# Minibinder substitutions against a YCII-related domain-containing protein

The target is a bacterial YCII-related domain-containing protein.

Target sequence: MKYLLLVHHDEEAFAKMSAATRAQLLAESIQLCHRLNGKGQYVHASPLQPAATGAIVRVRDGKPTVTDGPFIETHEQLAGYFLIDAKDRDDAIRIAGLVPGARIGSVEVRPLREITGLPRE

Starting binder sequence: SEEMRKKIVEAAKEVYGEEMAERVKELLEEIGGFETPEELLEKIKEAFEERGKDDSWLDYLFNQVDSKEEKIEVLGVFLAKALQ

All structures and binding outcomes here are computational predictions, not measurements.

## Step 1: position 57

Changing the binder from W to Y at position 57 gives a variant that ranks lower than the start. W57, on binder helix 4, rests against target A27 and I30, whereas the variant cannot be placed reliably on the target. Tyrosine's smaller ring may cover this nonpolar patch less well. The start remains the running best.

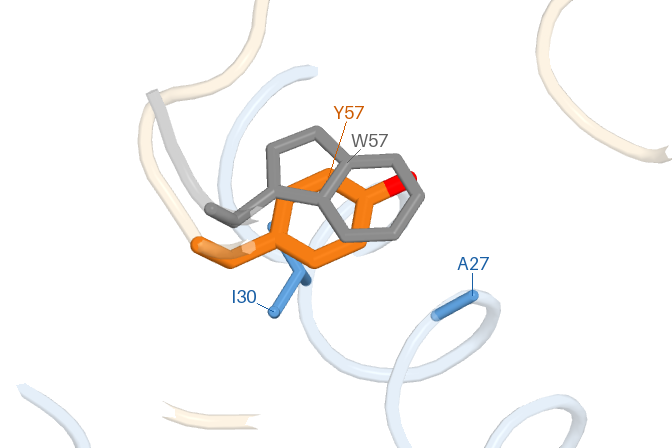
W to Y at position 57 beside target A27 and I30, with the old side chain gray, the new one orange and target residues blue. Each close-up shows one of several predicted models, with close polar atoms joined by dashes; the text follows the consensus of the predictions, so the two can differ.

## Step 2: positions 60 and 73

Y to F at position 60 and E to F at position 73 are together computed to be unfavorable. Beforehand, binder Y60 contacts target L26, and binder E73 hydrogen-bonds to the backbone of target A19 and A20. The variant has no dependable bound model and is dropped. Phenylalanine's inability to make those bonds is a plausible cause, although neither substitution is tested alone.

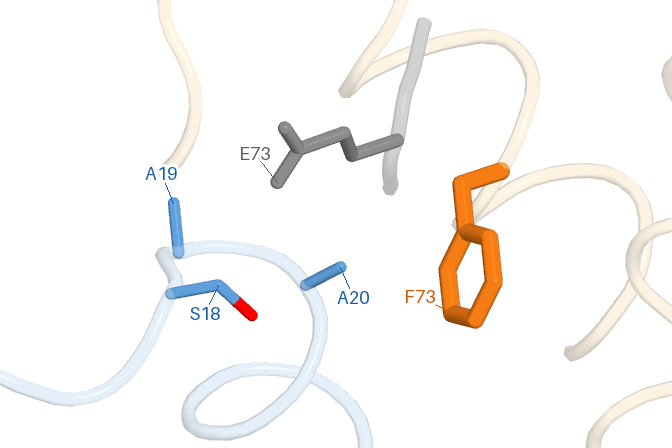
E to F at position 73, with target S18, A19 and A20.

## Step 3: position 65

With V to F at position 65, the binder is predicted to bind far more tightly. V65, in a binder loop, only grazes target A19, while F65 lies against target A19, R22 and A23. The larger ring probably fills space that valine cannot reach, covering the small alanines and the nonpolar stem of the arginine. This variant becomes the running best.

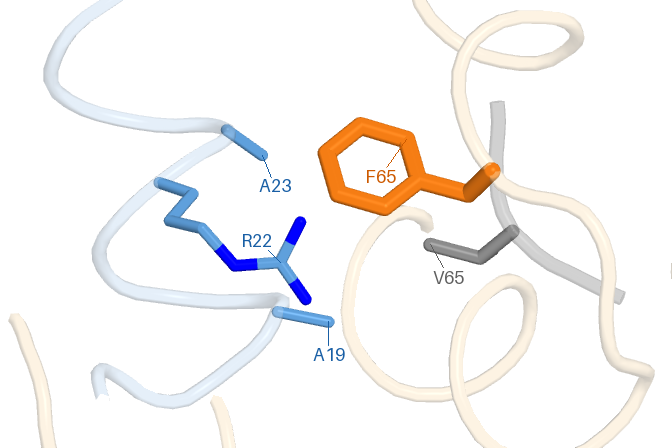
V to F at position 65, with target A19, R22 and A23.

## Step 4: position 61

L to H at position 61 ranks far lower than the running best. L61, on binder helix 4, sits against target A23, L26 and A27; with histidine, the binder's placement becomes uncertain. This hydrocarbon surface likely suits a polar ring poorly, since its side chains offer no hydrogen-bond partners. Leucine stays.

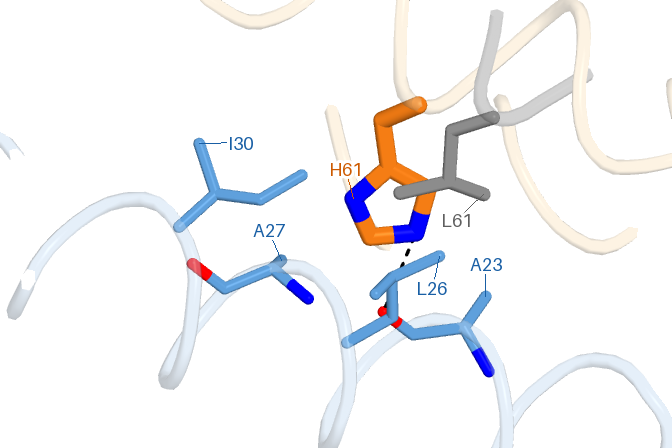
L to H at position 61, with target A23, L26, A27 and I30.

## Step 5: positions 57 and 74

A variant with W to K at position 57 and V to M at position 74 is expected to be a much weaker binder. In the running best, W57 covers target A27 and I30, and V74 meets target A23. No trustworthy complex emerges for the variant, which is set aside. Replacing a broad ring with a charged chain could be costly, as could crowding by methionine.

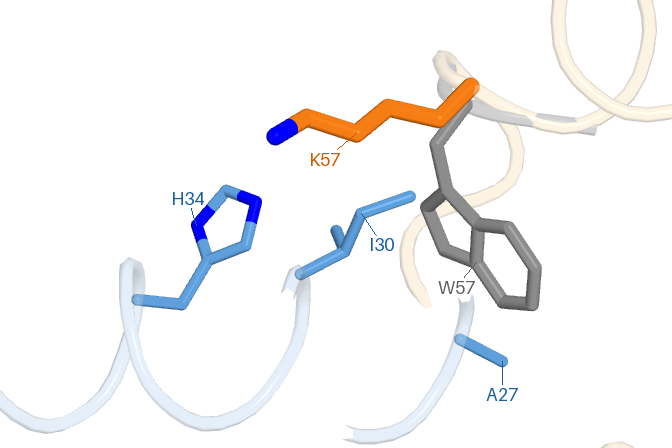
W to K at position 57, laid onto the earlier design's pose, with target A27, I30 and H34.

## Step 6: positions 11 and 61

Combining A to I at position 11 with L to M at position 61 is computed to be strongly unfavorable. Binder residue 11 only brushes target A20 in either form. Binder M61 keeps leucine's contacts with target A23 and L26 but loses A27.

Other contacts shift too. Binder Y60, V74 and K81 gain packing, but binder E14 loses its hydrogen bond to target S18, and binder V15 and F65 lose target A20 and A23, respectively. Methionine may seat the helix differently from branched leucine, or isoleucine may disturb the binder's own packing. Neither substitution is kept.

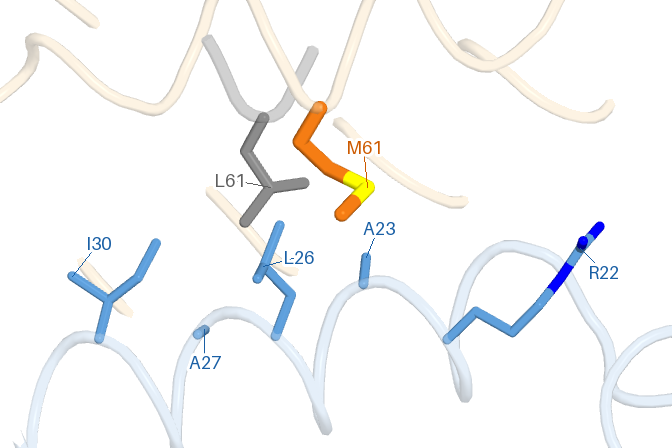
L to M at position 61, with target R22, A23, L26, A27 and I30.

## Step 7: position 65

After F to Q at position 65, the binder is predicted to bind far more weakly. The ring's packing against target A19, R22 and A23 shrinks to a glancing contact with A19. Binder L61 also loses target A27, and binder E73 stops packing against target A20. Flexible, polar glutamine seems unable to replace the flat nonpolar ring, so F65 stays.

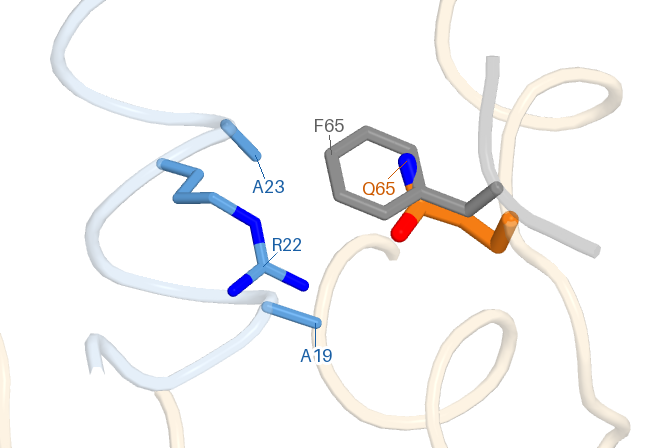
F to Q at position 65, with target A19, R22 and A23.

## Step 8: positions 65 and 81

F to L at position 65, paired with K to R at position 81, ranks far lower. Binder L65 hardly reaches target A19 and misses R22 and A23. Binder R81 preserves lysine's hydrogen bond to target Q31 and now lies against A27. Among other shifts, binder L61 again loses target A27. The resemblance to step 7 suggests that a nonpolar side chain at 65 also needs the ring's size and shape, though arginine may contribute. The running best is unchanged.

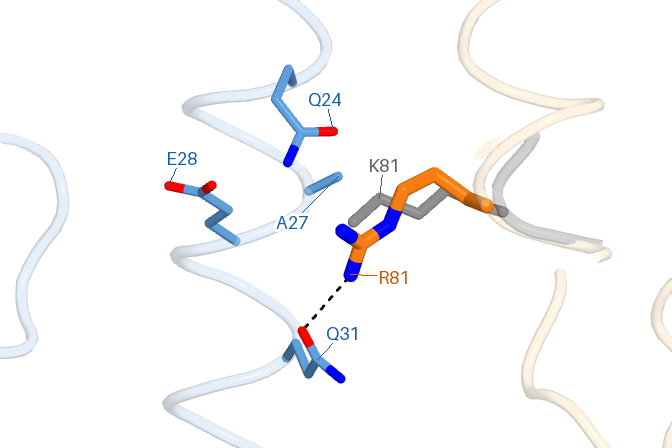
K to R at position 81, with target Q24, A27, E28 and Q31.

## Step 9: positions 25 and 81

Together, K to E at position 25 and K to Y at position 81 are computed to be favorable. Residue 25, on binder helix 2, makes no lasting target contact in either form. On binder helix 5, Y81 exchanges lysine's hydrogen bond and packing with target Q31 for packing against A27. Covering that alanine with a ring may outweigh an exposed hydrogen bond, but the binder's more negative charge could also matter. Both substitutions are carried forward.

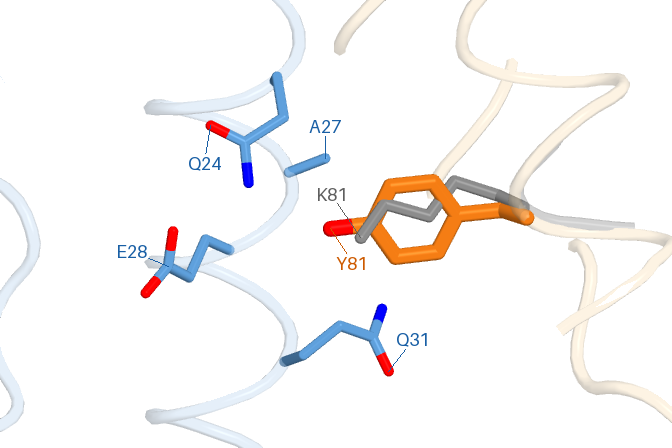
K to Y at position 81, with target Q24, A27, E28 and Q31.

## Step 10: position 81

Y to T at position 81 is expected to give a weaker binder. Threonine gives up tyrosine's contact with target A27 and only skims Q31, while binder L61 loses target A23. The short side chain probably lacks the reach needed here. Because binder E25 is present in both designs, this comparison supports a role for Y81 itself, which is retained.

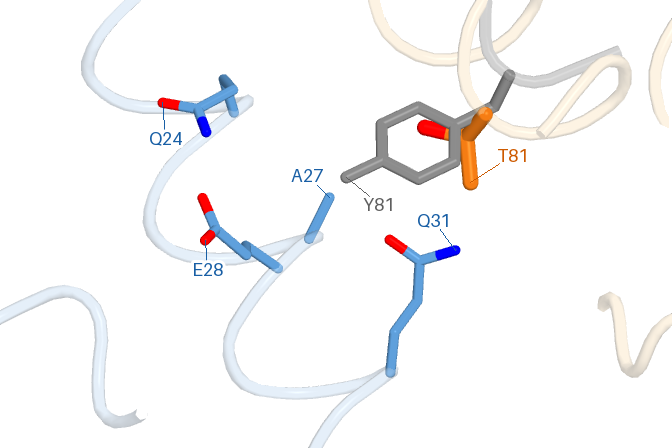
Y to T at position 81, with target Q24, A27, E28 and Q31.

## Step 11: positions 70 and 74

The variant carrying E to D at position 70 and V to M at position 74 is predicted to bind much more weakly. Binder D70 still touches target A19 but lacks glutamate's salt bridge to R22. Binder M74 meets target A23 as valine does, while binder L61 loses that alanine. Aspartate may be too short for the charge pair, and methionine, also present in step 5, may be too bulky. Both are discarded.

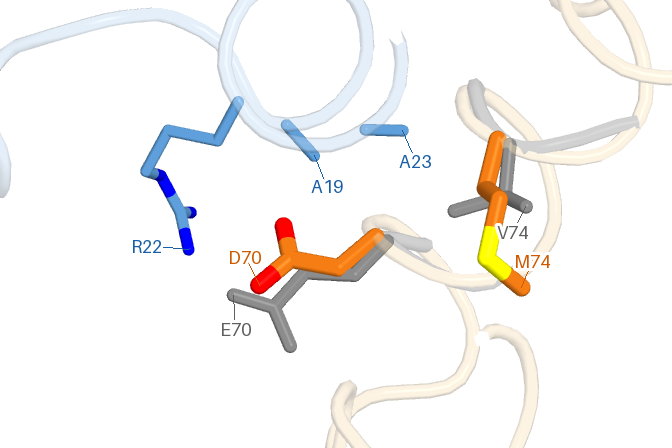
E to D at position 70 and V to M at position 74, with target A19, R22 and A23.

## Step 12: position 60

Y to W at position 60 ranks higher than the running best. Binder Y60 at this point contacts target I30. Tryptophan keeps that contact and extends to P47 on a target strand, while binder Y81 gains packing against target Q31. The larger ring system likely helps by spanning helix and strand, and proline often stacks well against aromatic faces. W60 joins the running best.

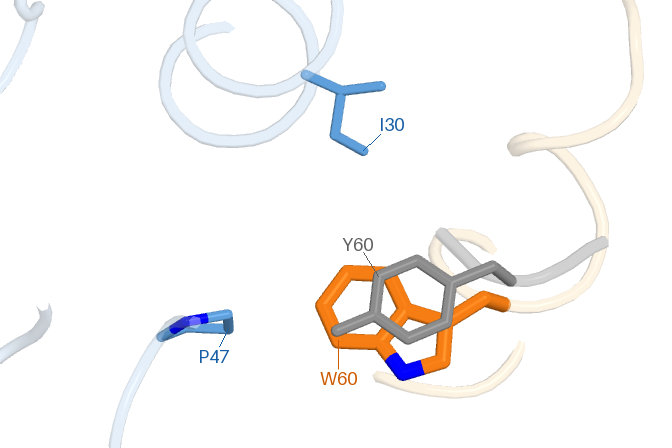
Y to W at position 60, with target I30 and P47.

## Step 13: positions 14 and 61

E to H at position 14 plus L to E at position 61 is computed to be highly unfavorable. Binder H14 keeps the hydrogen bond to target S18 and adds one to T21. Binder E61 retains target L26 and A27 and bonds to the A27 backbone, but loses A23; binder W60 gains target L26. The cost of burying a carboxylate on a nonpolar patch plausibly exceeds what the new contacts return, though histidine's share is unknown. The pair is not adopted.

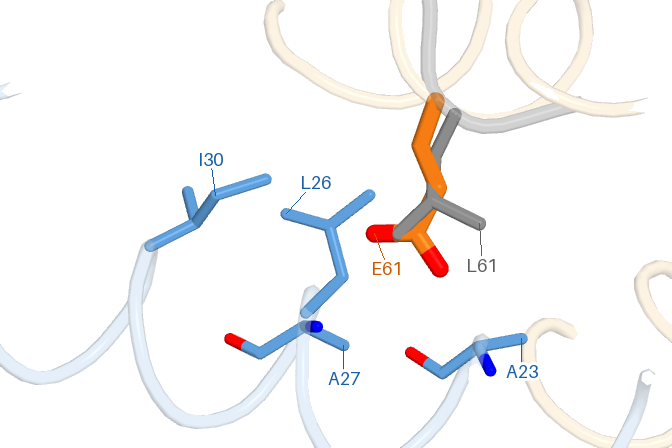
L to E at position 61, with target A23, L26, A27 and I30.

## Step 14: positions 54 and 70

With D to P at position 54 and E to R at position 70, the design ranks far lower. Binder loop residue 54 loses its faint contact with target H34. Binder R70 still meets target A19, but puts a positive charge beside R22 in place of the salt bridge. Binder L61 loses target A23, and binder E73 loses its bond to the target A19 backbone. Repulsion is a likely cause, although proline could also strain the loop. The running best stands.

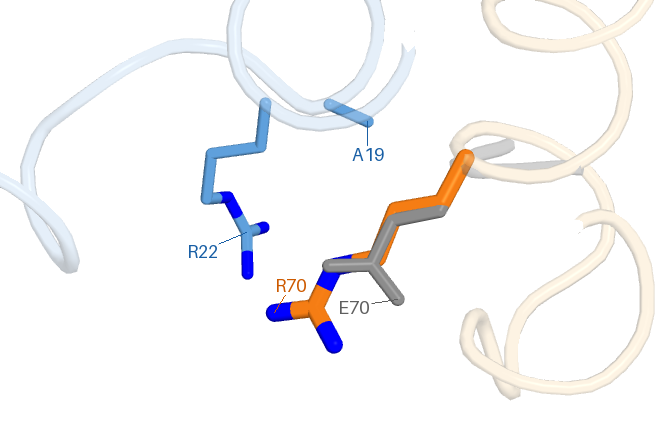
E to R at position 70, with target A19 and R22.

## Step 15: positions 6 and 16

K to E at position 6 and Y to F at position 16 leave the ranking about the same. Binder residue 6 has no persistent target contact before or after, and binder F16 rests on target Q24 just as tyrosine does. The hydroxyl therefore appears dispensable here. Neither substitution is carried forward.

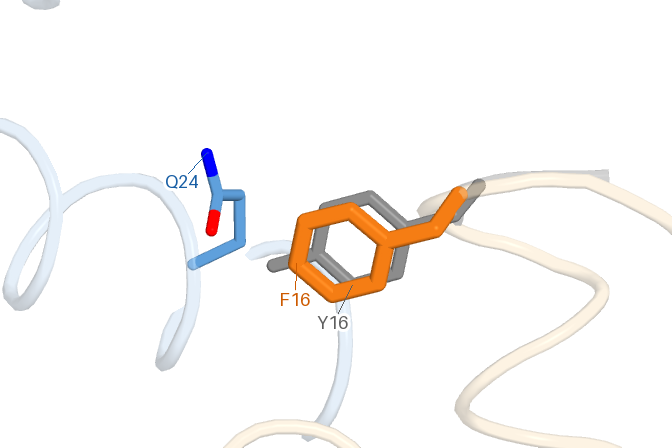
Y to F at position 16, with target Q24.

## Step 16: position 65

F to Y at position 65 is expected to make a far weaker binder. Tyrosine keeps target A19 and A23 and hydrogen-bonds to the A23 backbone, but loses R22. Binder L61 loses target A23, and binder W60 shifts from target I30 to L26. Accommodating the hydroxyl apparently displaces nearby packing at a cost the new bond cannot repay. Phenylalanine stays.

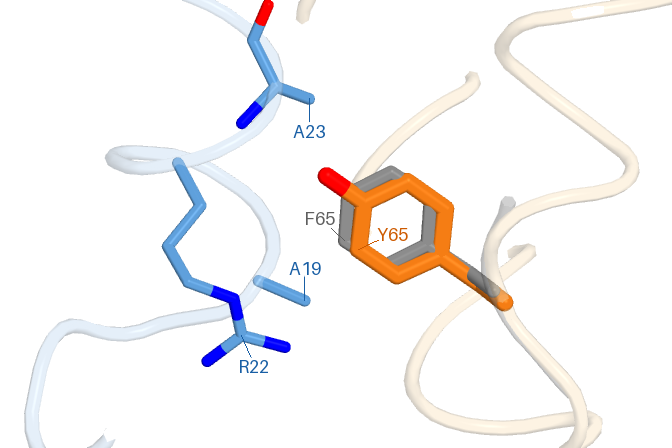
F to Y at position 65, with target A19, R22 and A23.

## The best design and what the target favors

The design from step 12 is the overall best and ranks far higher than the start. It carries K to E at position 25, Y to W at position 60, V to F at position 65 and K to Y at position 81, and its interface is modelled with confidence.

Final binder sequence: SEEMRKKIVEAAKEVYGEEMAERVEELLEEIGGFETPEELLEKIKEAFEERGKDDSWLDWLFNQFDSKEEKIEVLGVFLAYALQ

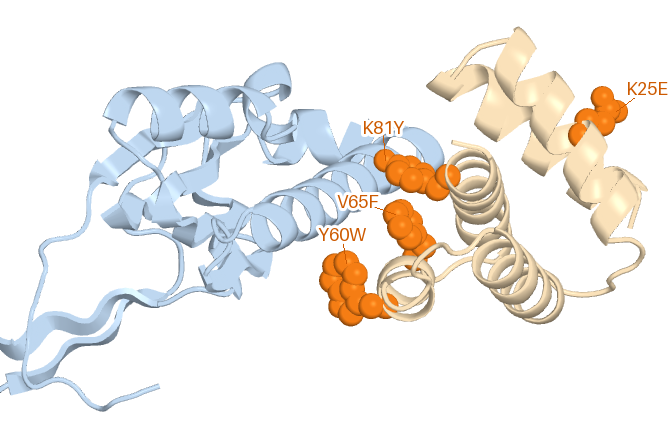
The whole final complex, with the target pale blue, the binder pale orange and side chains that differ from the start as orange spheres.

The predictions favor closely fitted nonpolar cover over the target's helical face of A19, A23, L26, A27 and I30. The clearest preference is phenylalanine at binder position 65. Leucine is favored at 61, tryptophan at 57 and 60, and a far-reaching ring such as tyrosine at 81. Binder V15, Y16, V74 and V77 complete the packing around target A20, A23 and Q24, although binder positions 15 and 77 are never varied.

The favored design also has well-matched polar contacts. Binder E70 pairs with target R22, binder E14 bonds to target S18, and binder E73 and Y81 bond to the target backbone, the former at A19 and A20 and the latter at E28.

The predictions argue against smaller or more polar side chains at binder position 65, polar ones at 61, and smaller replacements for the rings at 57 and 81. Paired substitutions suggest, less firmly, avoiding a shorter or positive side chain at 70, loss of the carboxylate at 73, and methionine at 74. An added hydrogen bond is not favored when it comes at the expense of the central nonpolar fit.